Researcher: The target is a DNA breaking-rejoining protein from Acinetobacter rudis, possibly just one domain of it. Its site combines an arginine-rich helix with neighbouring strands and loops.

Target: MKKVFSTICIGIAMLSSNDICAKVIEKQISFNKGSTGSQLNDKLTGYDSIQYTLYAKADQLLSFNITSTNNLAKINIYSPGDRPGSAEALYRDSTSGDIILPKTGAYTIQIYQMRNSARRGGTVKYNLNLSVVDYD

Starting nanobody: EVQLVESGGGLVQPGGSLRLSCAASGRTSDIDALGWFRQAPGQEREFVALIDNEDGSPDYSDSAKGRFTISRDNAKNTVYLQMNSLKPEDTGVYFCAAELPEGPYTDYWGQGTQVTVSS

A model of the two together, with the target as the first chain:
């Protein structure tokens, strides 16, 4: 009779208090040549979050919209130099909006799901639409 | 930073009780809710109970309702989980966790305290 031997060791070696917590998945955004926007599809489980990095210039107009399973996905946006968890968001807990950007640099766009679903291990699929245009 | 320190775990017989404590320190003014998750060997971490920082409203998982009670001492930034009628399936590591206003963050978990329910 074969034992449950095949993969157990990998799980044990990876466990720590921080490693068994929610994951932060980092991605870069770049627009296609000649494009001012991007459409991104992904999913989240539990407290996992996706953090997109988007380089943009001061005074540009950032527009965003997210649609998702049962409208559970939410967006926070952080200015260059600010980190989720230690700084206030430039735009928070939203599904859509328009921002005249205050700084030039790398913005963080954080996608997460509503807390009741997150704490219960829920899975949400989303479609994120972003655009950055010059604003005069 | 927020630090979370759990205590109160141990070995108990089925039907027994334990009271877990979680003390929060650091920048606790940003915490929206404190609560408890647990993880049995080979399983995903699962929600147990959580209490809202502002109005004290509790939220319980289906497995915790009726047996566990969460409470909070605002003056000490401490939450308690009273666990009654414990069953072997309640065995696992119990983690204190904090929810923040800007979405869930993973950096505010305790190290865990072991609860073992066995004859």
């Amino acid at each position: 009779m074969k034992k449950v031997f095949s993969t157990i060791c990998i799980g044990i070696a990876m466990l720590s208090s921080n490693d068994i917590c929610a994951k932060v998945i980092e991605k870069q955004i770049s627009f296609n040549k000649g494009s001012t926007g991007s459409q991104l599809n992904d999913k989240l489980t539990g407290y996992d979050s996706i953090q997109y990095t988007l380089y943009a210039k001061a005074d540009q107009l950032l527009s965003f919209n997210i649609t998702s399973t049962n409208n559970l996905a939410k967006i926070n946006i952080y200015s260059p130099g600010d980190r989720p968890g230690s700084a206030e968001a430039l735009y928070r807990d939203s599904t859509s909006g328009d921002i005249i950007l205050p700084k030039t640099g790398a913005y963080t766009i954080q996608i997460y799901q509503m807390r009741n679903s997150a704490r219960r291990g829920g899975t949400v699929k989303y479609n994120l639409n972003l655009s950055v245009v010059d604003y005069d | 930073e927020v630090q979370l320190v759990e205590s109160g775990g141990g070995l108990v017989q089925p039907g027994g009780s334990l009271r877990l404590s979680c003390a929060a320190s650091g920048r606790t003014s940003d915490i929206d809710a404190l609560g408890w998750f647990r993880q049995a060997p080979g399983q995903e971490r699962e929600f147990v109970a959580l209490i809202d920082n502002e109005d004290g409203s509790p939220d319980y998982s289906d497995s915790a309702k009726g047996r566990f009670t969460i409470s909070r001492d605002n003056a000490k930034n401490t939450v308690y989980l009273q666990m009654n009628s414990l069953k072997p399936e309640d065995t696992g590591v119990y983690f204190c966790a904090a929810e923040l206003p800007e979405g869930p963050y993973t950096d505010y978990w305790g190290q865990g305290t072991q609860v073992t329910v066995s004859s």

Modeller: All structures and binding changes here come from computational prediction, with nothing measured in the lab. Numbering runs sequentially along each chain, without an antibody scheme. Initially, binder D32, D59 and E99 form salt bridges with the helix, which carries target R115, R119 and R120. Binder framework residues F37 and F47 lie against target R119, while the CDR3 loop reaches target Y112.

Researcher: The first candidate is E99Y+T106M, in CDR3. Binder E99 rests against target R115 and pairs with R119; T106 has no steady contact. What's the binding verdict?

Modeller: Unfavorable: weaker predicted binding. No reliable pose emerges. Losing the salt bridge is a plausible cause, though the two edits aren't separated.

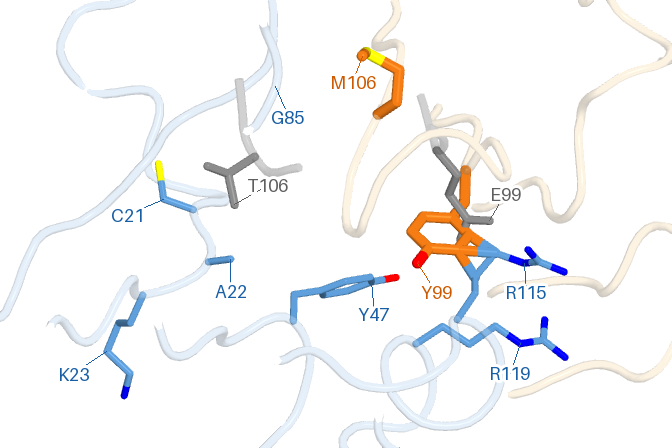
E99Y+T106M near target Y47, R115 and R119, with old side chains gray, new ones orange and target residues blue. Here and below, any dashes link polar atoms that lie close in one sampled model; the text counts only contacts that most of the models share.

Researcher: Binder D32, in CDR1, pairs with target R115, as E99 does with target R119. How would D32E+E99Q change engagement?

Modeller: It weakens predicted engagement, leaving the binder's placement uncertain. D32E keeps its charge while E99Q loses it, so I suspect position 99.

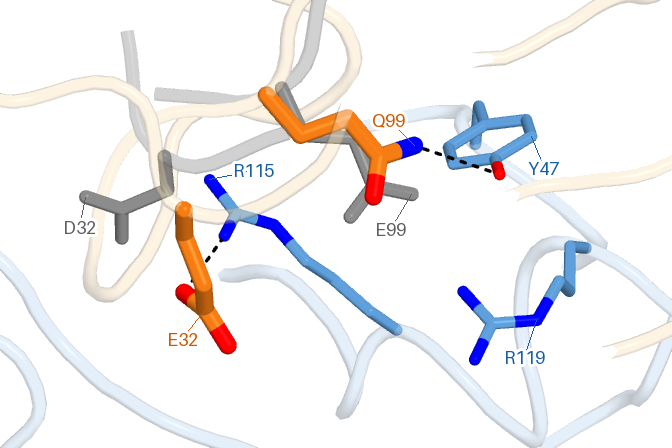
D32E+E99Q beside target Y47, R115 and R119.

Researcher: In CDR3, the backbone of P101 hydrogen-bonds to target R115, and E102 only grazes the target around R92. Is P101L+E102Y predicted to improve on the starting design?

Modeller: Yes, an improvement, and it becomes the working design. L101 keeps the backbone bond and Y102 lies against target R92. The pose shifts, bringing binder Y105 onto target Y112, while binder L100 loses its bond to R115. Better loop packing may explain the gain, but neither edit can be credited alone.

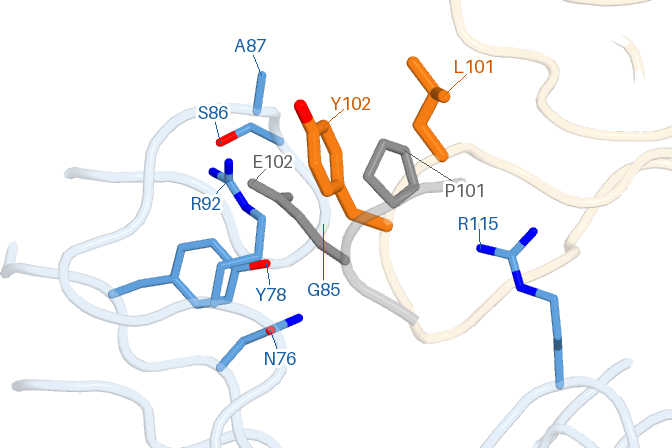
P101L+E102Y with target G85, R92 and R115.

Researcher: D59, in CDR2, forms salt bridges with target R119 and R120. Does D59T retain less affinity than the working design?

Modeller: Yes, far less is predicted, with no dependable pose. This lone edit suggests that the arginines need a negative partner here, which neutral threonine cannot supply.

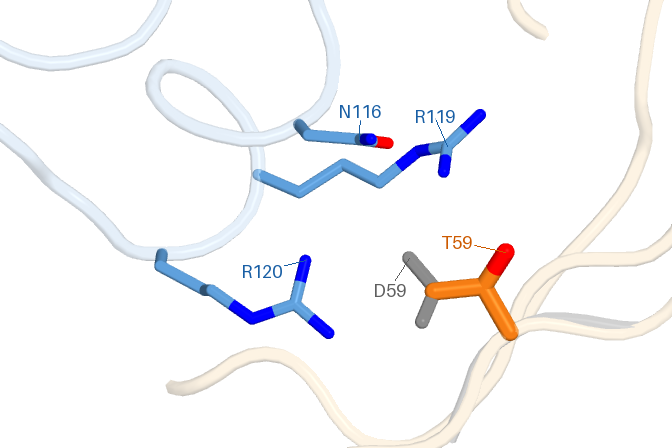
D59T laid onto the earlier pose, near target N116, R119 and R120.

Researcher: Binder D32 packs and pairs with target R115, and Y102 leans on target R92. Does D32Y+Y102E strengthen, weaken or preserve binding?

Modeller: Roughly preserves it, by this prediction, so the working design stays. Y32 keeps the packing without the salt bridge, E102 gains a bridge to target R92, and binder L100 regains its backbone bond. The changes may offset each other.

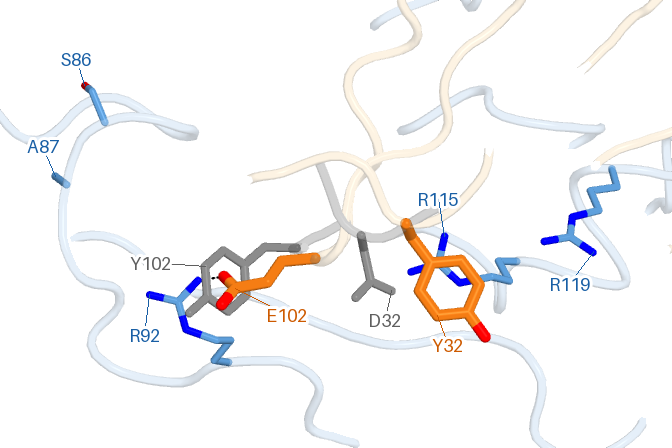
D32Y+Y102E with target R92, R115 and R119.

Researcher: L50, in CDR2, touches target R119. Binder E99 now hydrogen-bonds to target Y47 and bridges R115 and R119. Identify the impact of L50Y+E99D on binding strength.

Modeller: Predicted strength decreases sharply, and the pose is unresolved. Aspartate keeps the charge but may fall short of those partners, or tyrosine may crowd target R119.

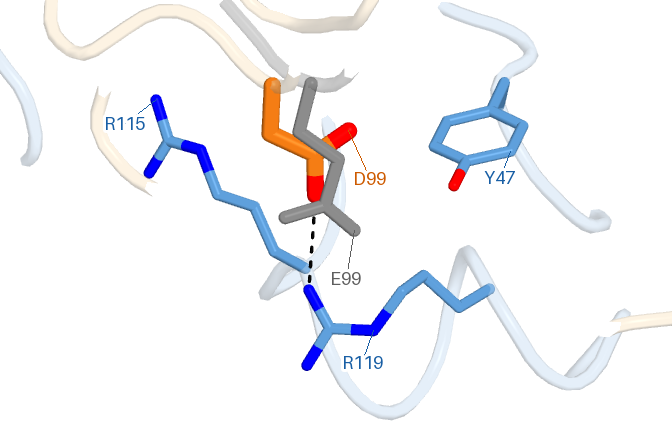
E99D beside target Y47, R115 and R119.

Researcher: In CDR3, G103 makes a backbone hydrogen bond to target N76, and Y105 nestles against target Y47, Y112, M114 and R115. What's the verdict on G103L+Y105F?

Modeller: Unfavorable: much weaker predicted binding. Leucine restricts the backbone more than glycine, and phenylalanine lacks tyrosine's hydroxyl, but without a trustworthy pose I can't tell which matters.

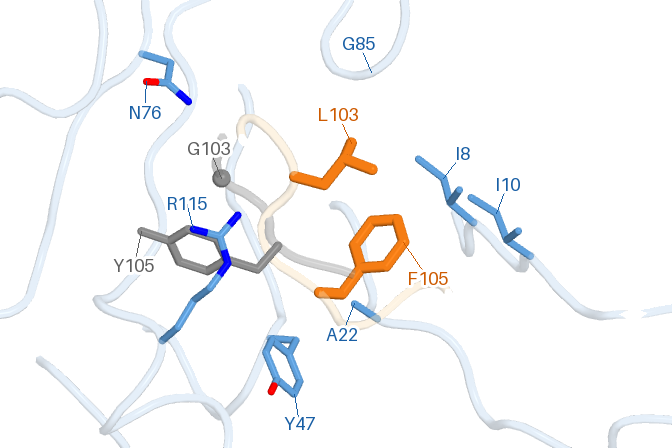
G103L+Y105F near target Y47, N76 and R115.

Researcher: How would G103D alone, at that glycine bonded to target N76, change engagement?

Modeller: It greatly weakens modelled engagement, and no convincing arrangement appears. A carboxylate may be poorly accommodated here; that needn't mean glycine is required.

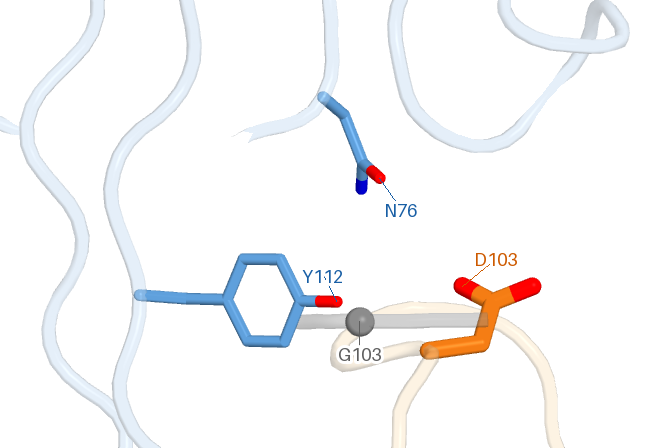
G103D with target N76 and Y112.

Researcher: Binder Y105 sits against target Y47, Y112, M114 and R115, and its neighbour T106 also meets Y47. Is Y105S+T106Y predicted to be an improvement?

Modeller: No, a large step backward, with the placement in doubt. Serine probably gives up broad aromatic packing, and a ring at 106 evidently doesn't compensate and may itself interfere.

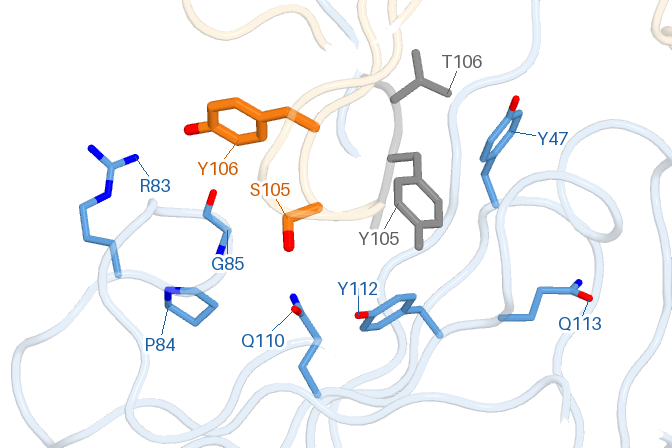
Y105S+T106Y laid onto the earlier pose, near target Y47, Q110 and Y112.

Researcher: D32R+E99W+G103P+Y105F alters the acids facing target R115 and R119, the glycine bonded to target N76 and the ring against target Y112. Does it retain less affinity?

Modeller: Yes, far less is expected, and there is no credible pose. Removing both acids and adding a positive charge beside arginines looks unfavorable, although any of the four edits could contribute.

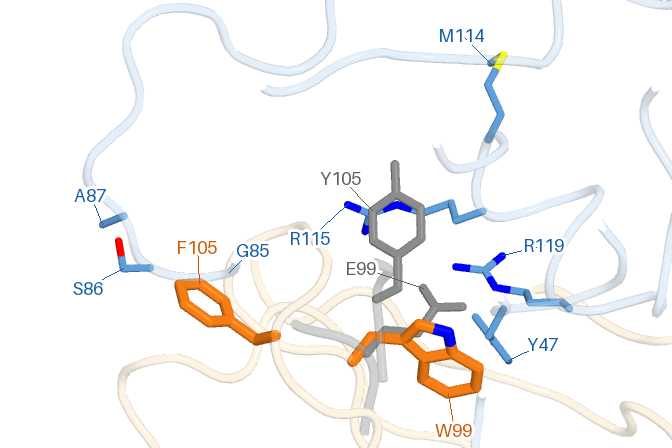
E99W and Y105F laid onto the earlier pose, near target Y47, R115 and R119.

Researcher: Binder D32 pairs with target R115, which binder L100 only skims. In CDR3, G103 bonds to target N76, and P104 rests against target S49 and Q110. What's your best estimate for D32Y+L100P+G103A+P104L: stronger, weaker or preserved binding?

Modeller: Much weaker, by this prediction, and the binder cannot be placed with confidence. Adding one proline, removing another and replacing a glycine could reshape CDR3. D32Y is tolerated alongside Y102E, so I suspect the loop edits, without singling one out.

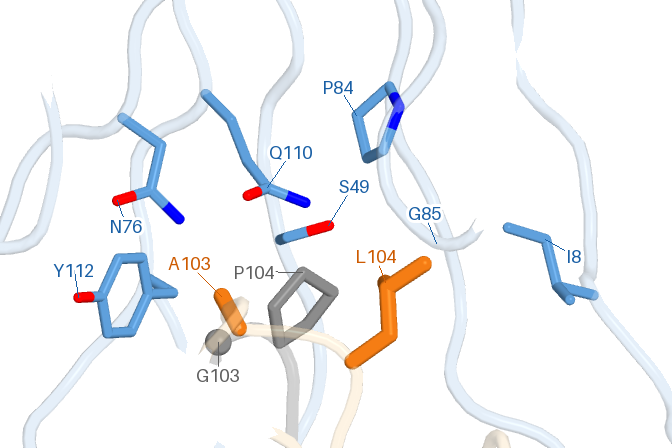
G103A and P104L near target S49, N76, Q110 and Y112.

Researcher: In CDR3, G103 bonds to target N76, while D107 just brushes target I8, I10 and A22. What impact does G103R+D107E have on binding strength?

Modeller: Computed strength is essentially unaffected, so neither edit is kept. In a shifted pose, R103 lies against target G85 and hydrogen-bonds to its backbone, while its own backbone bonds to target R115. E107 finds no steady partner. Position 103 can apparently take a large side chain when the interface rearranges.

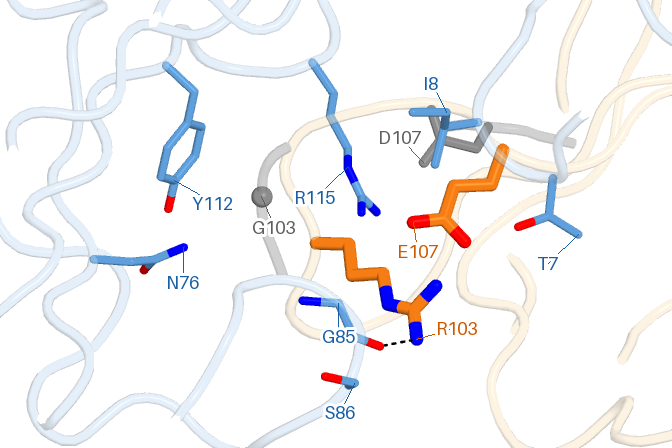
G103R+D107E with target I8, N76, G85 and R115.

Researcher: D107V replaces that same aspartate, with its faint contacts to target I8, I10 and A22. What's the binding verdict?

Modeller: Favorable: stronger predicted binding, and D107V joins the working design. The pose shifts and V107 settles against target Y47, although binder L101 loses its backbone bond to target R115. A compact nonpolar side chain probably suits the tyrosine ring better than an acid, which is costly to take out of water.

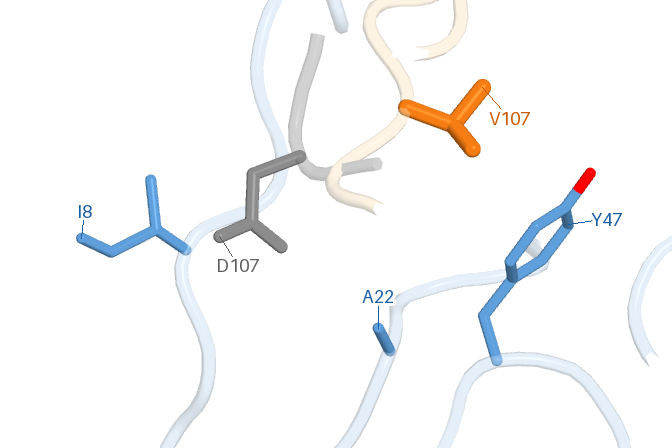
D107V near target I8, A22 and Y47.

Researcher: Binder L50 lies along target R119, and binder V107 now meets target Y47. How would L50W+V107L change engagement?

Modeller: It weakens predicted engagement severely, with no reliable pose. Both side chains grow, so crowding is plausible at either site. Both candidates with an aromatic residue at 50 fare badly, though each carries another edit.

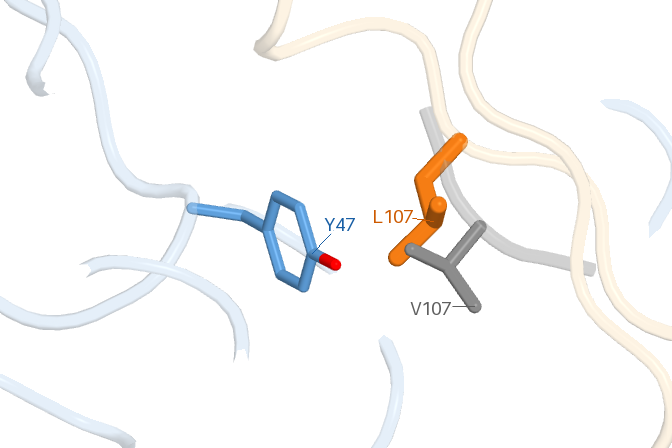
V107L beside target Y47.

Researcher: Next to V107 and its contact with target Y47, binder Y108 scarcely reaches target I10. Is V107T+Y108Q predicted to improve on the working design?

Modeller: No, a big step backward, leaving the arrangement uncertain. Threonine has nearly valine's shape but swaps a methyl for a hydroxyl, and glutamine replaces a ring with an amide. This stretch may need nonpolar surface, though the edits can't be judged separately.

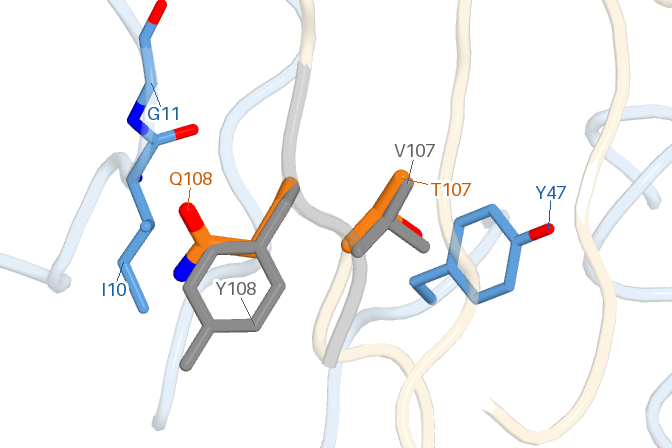
V107T+Y108Q laid onto the earlier pose, near target I10, G11 and Y47.

Researcher: Binder D32 pairs with target R115, and binder G103 bonds to target N76. N53, in CDR2, and L100, in CDR3, have no lasting contacts. Does D32Y+N53W+L100D+G103L retain less affinity?

Modeller: No, it is predicted to hold more, and all four edits enter the working design. The pose shifts: Y32 lies against target R115, the backbone of D100 bonds to that arginine, and L103 meets target P84 and G85. W53 has no steady partner. Binder L101 regains its bond to target R115, and binder Y105 gains one to target Q110.

The added packing may help, and D100 may offset the charge lost at 32, but no edit is isolated. G103L fares badly alongside Y105F in the earlier candidate, so the accompanying residues seem to matter.

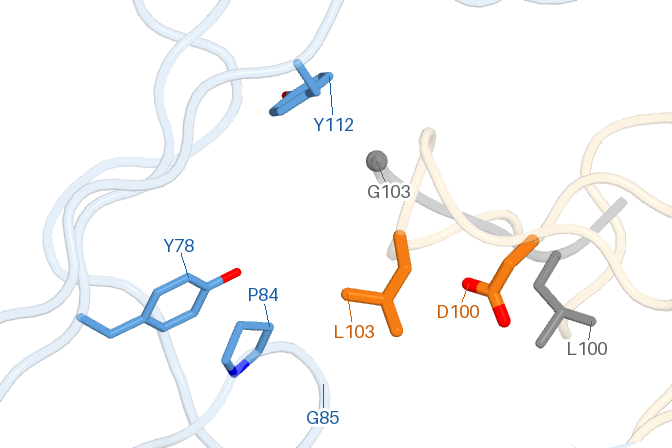
L100D and G103L with target Y78, P84, G85 and Y112.

Researcher: T28, in CDR1, makes no consistent contact. Binder Y105 now touches target S49, Q110 and Y112, with a hydrogen bond to Q110. Does T28I+Y105W strengthen, weaken or preserve binding?

Modeller: Strengthens it, by this prediction, and both edits are carried forward. W105 spreads across target P84, Q110 and Y112 without that hydrogen bond, while binder E99 loses its packing against target R119. Since I28 still lacks a steady contact, the broader ring is the likelier contributor, though that remains an inference.

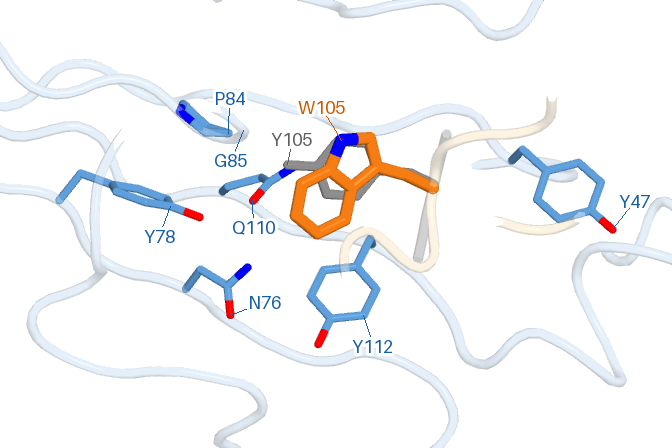
Y105W near target P84, Q110 and Y112.

Researcher: A33, in CDR1, grazes target R119. In CDR3, L101 bonds through its backbone to target R115, Y102 only brushes target R92 and R115, and T106 touches target I10. Identify the impact of A33G+L101I+Y102E+T106L.

Modeller: Predicted binding strength decreases, so the working design stays. G33 has no steady contact, I101 keeps the backbone bond, E102 forms a salt bridge with target R92, and L106 still meets target I10. Binder F95 also gains contact with target I20. These contacts don't explain the decline.

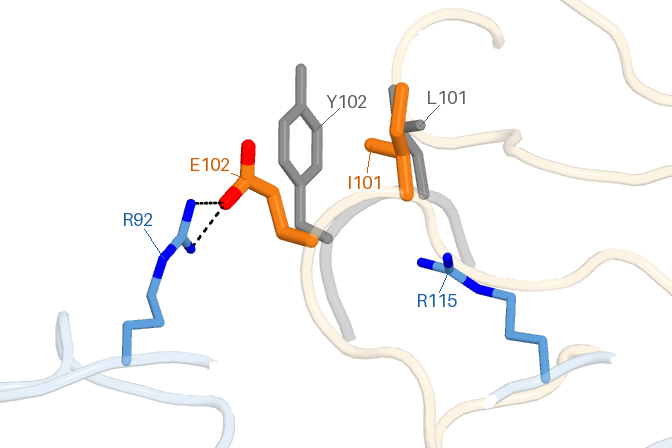
L101I and Y102E with target R92 and R115.

Researcher: Which design comes out best overall?

Modeller: The one carrying T28I+D32Y+N53W+L100D+P101L+E102Y+G103L+Y105W+D107V. It is predicted to bind far better than the starting nanobody, with a confidently modelled interface.

Final nanobody: EVQLVESGGGLVQPGGSLRLSCAASGRISDIYALGWFRQAPGQEREFVALIDWEDGSPDYSDSAKGRFTISRDNAKNTVYLQMNSLKPEDTGVYFCAAEDLYLPWTVYWGQGTQVTVSS

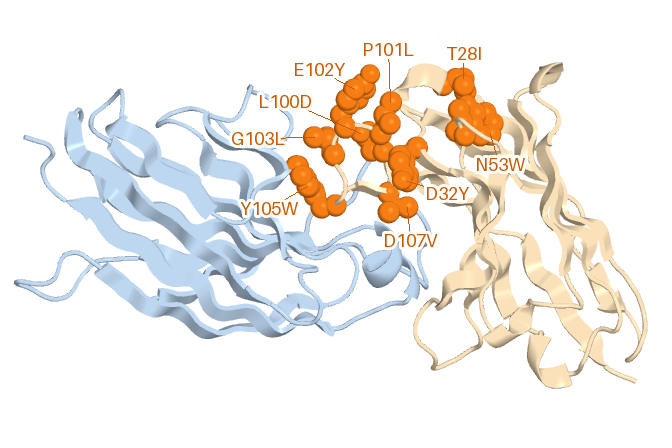
The whole final complex, with the target pale blue, the binder pale orange and side chains that differ from the start as orange spheres.

Researcher: What does this target want from a binder?

Modeller: The predictions favor acids facing the helix: binder D59 for target R119 and R120, and binder E99 for target R119 and Y47. The evidence is cleanest for D59, since E99 never changes alone. Around them, binder F37, F47 and L50 cradle target R119, and the backbone of binder Y60 bonds to target R120. Target R115 takes packing from binder Y32 and P104, and backbone bonds from binder positions 100 and 101.

Further along CDR3, they favor nonpolar and aromatic surface: leucine at 103 against target G85, a broad ring at 105 across target P84, Q110 and Y112, and compact valine at 107 against target Y47, the only gain traced to a single edit.

They argue against removing the acid at 59 or putting aspartate at 103. More tentatively, because the edits come in groups, they disfavor replacing E99, aromatic bulk at 50, serine or phenylalanine at 105, polar replacements for V107 and Y108, and new prolines at 100 or 103.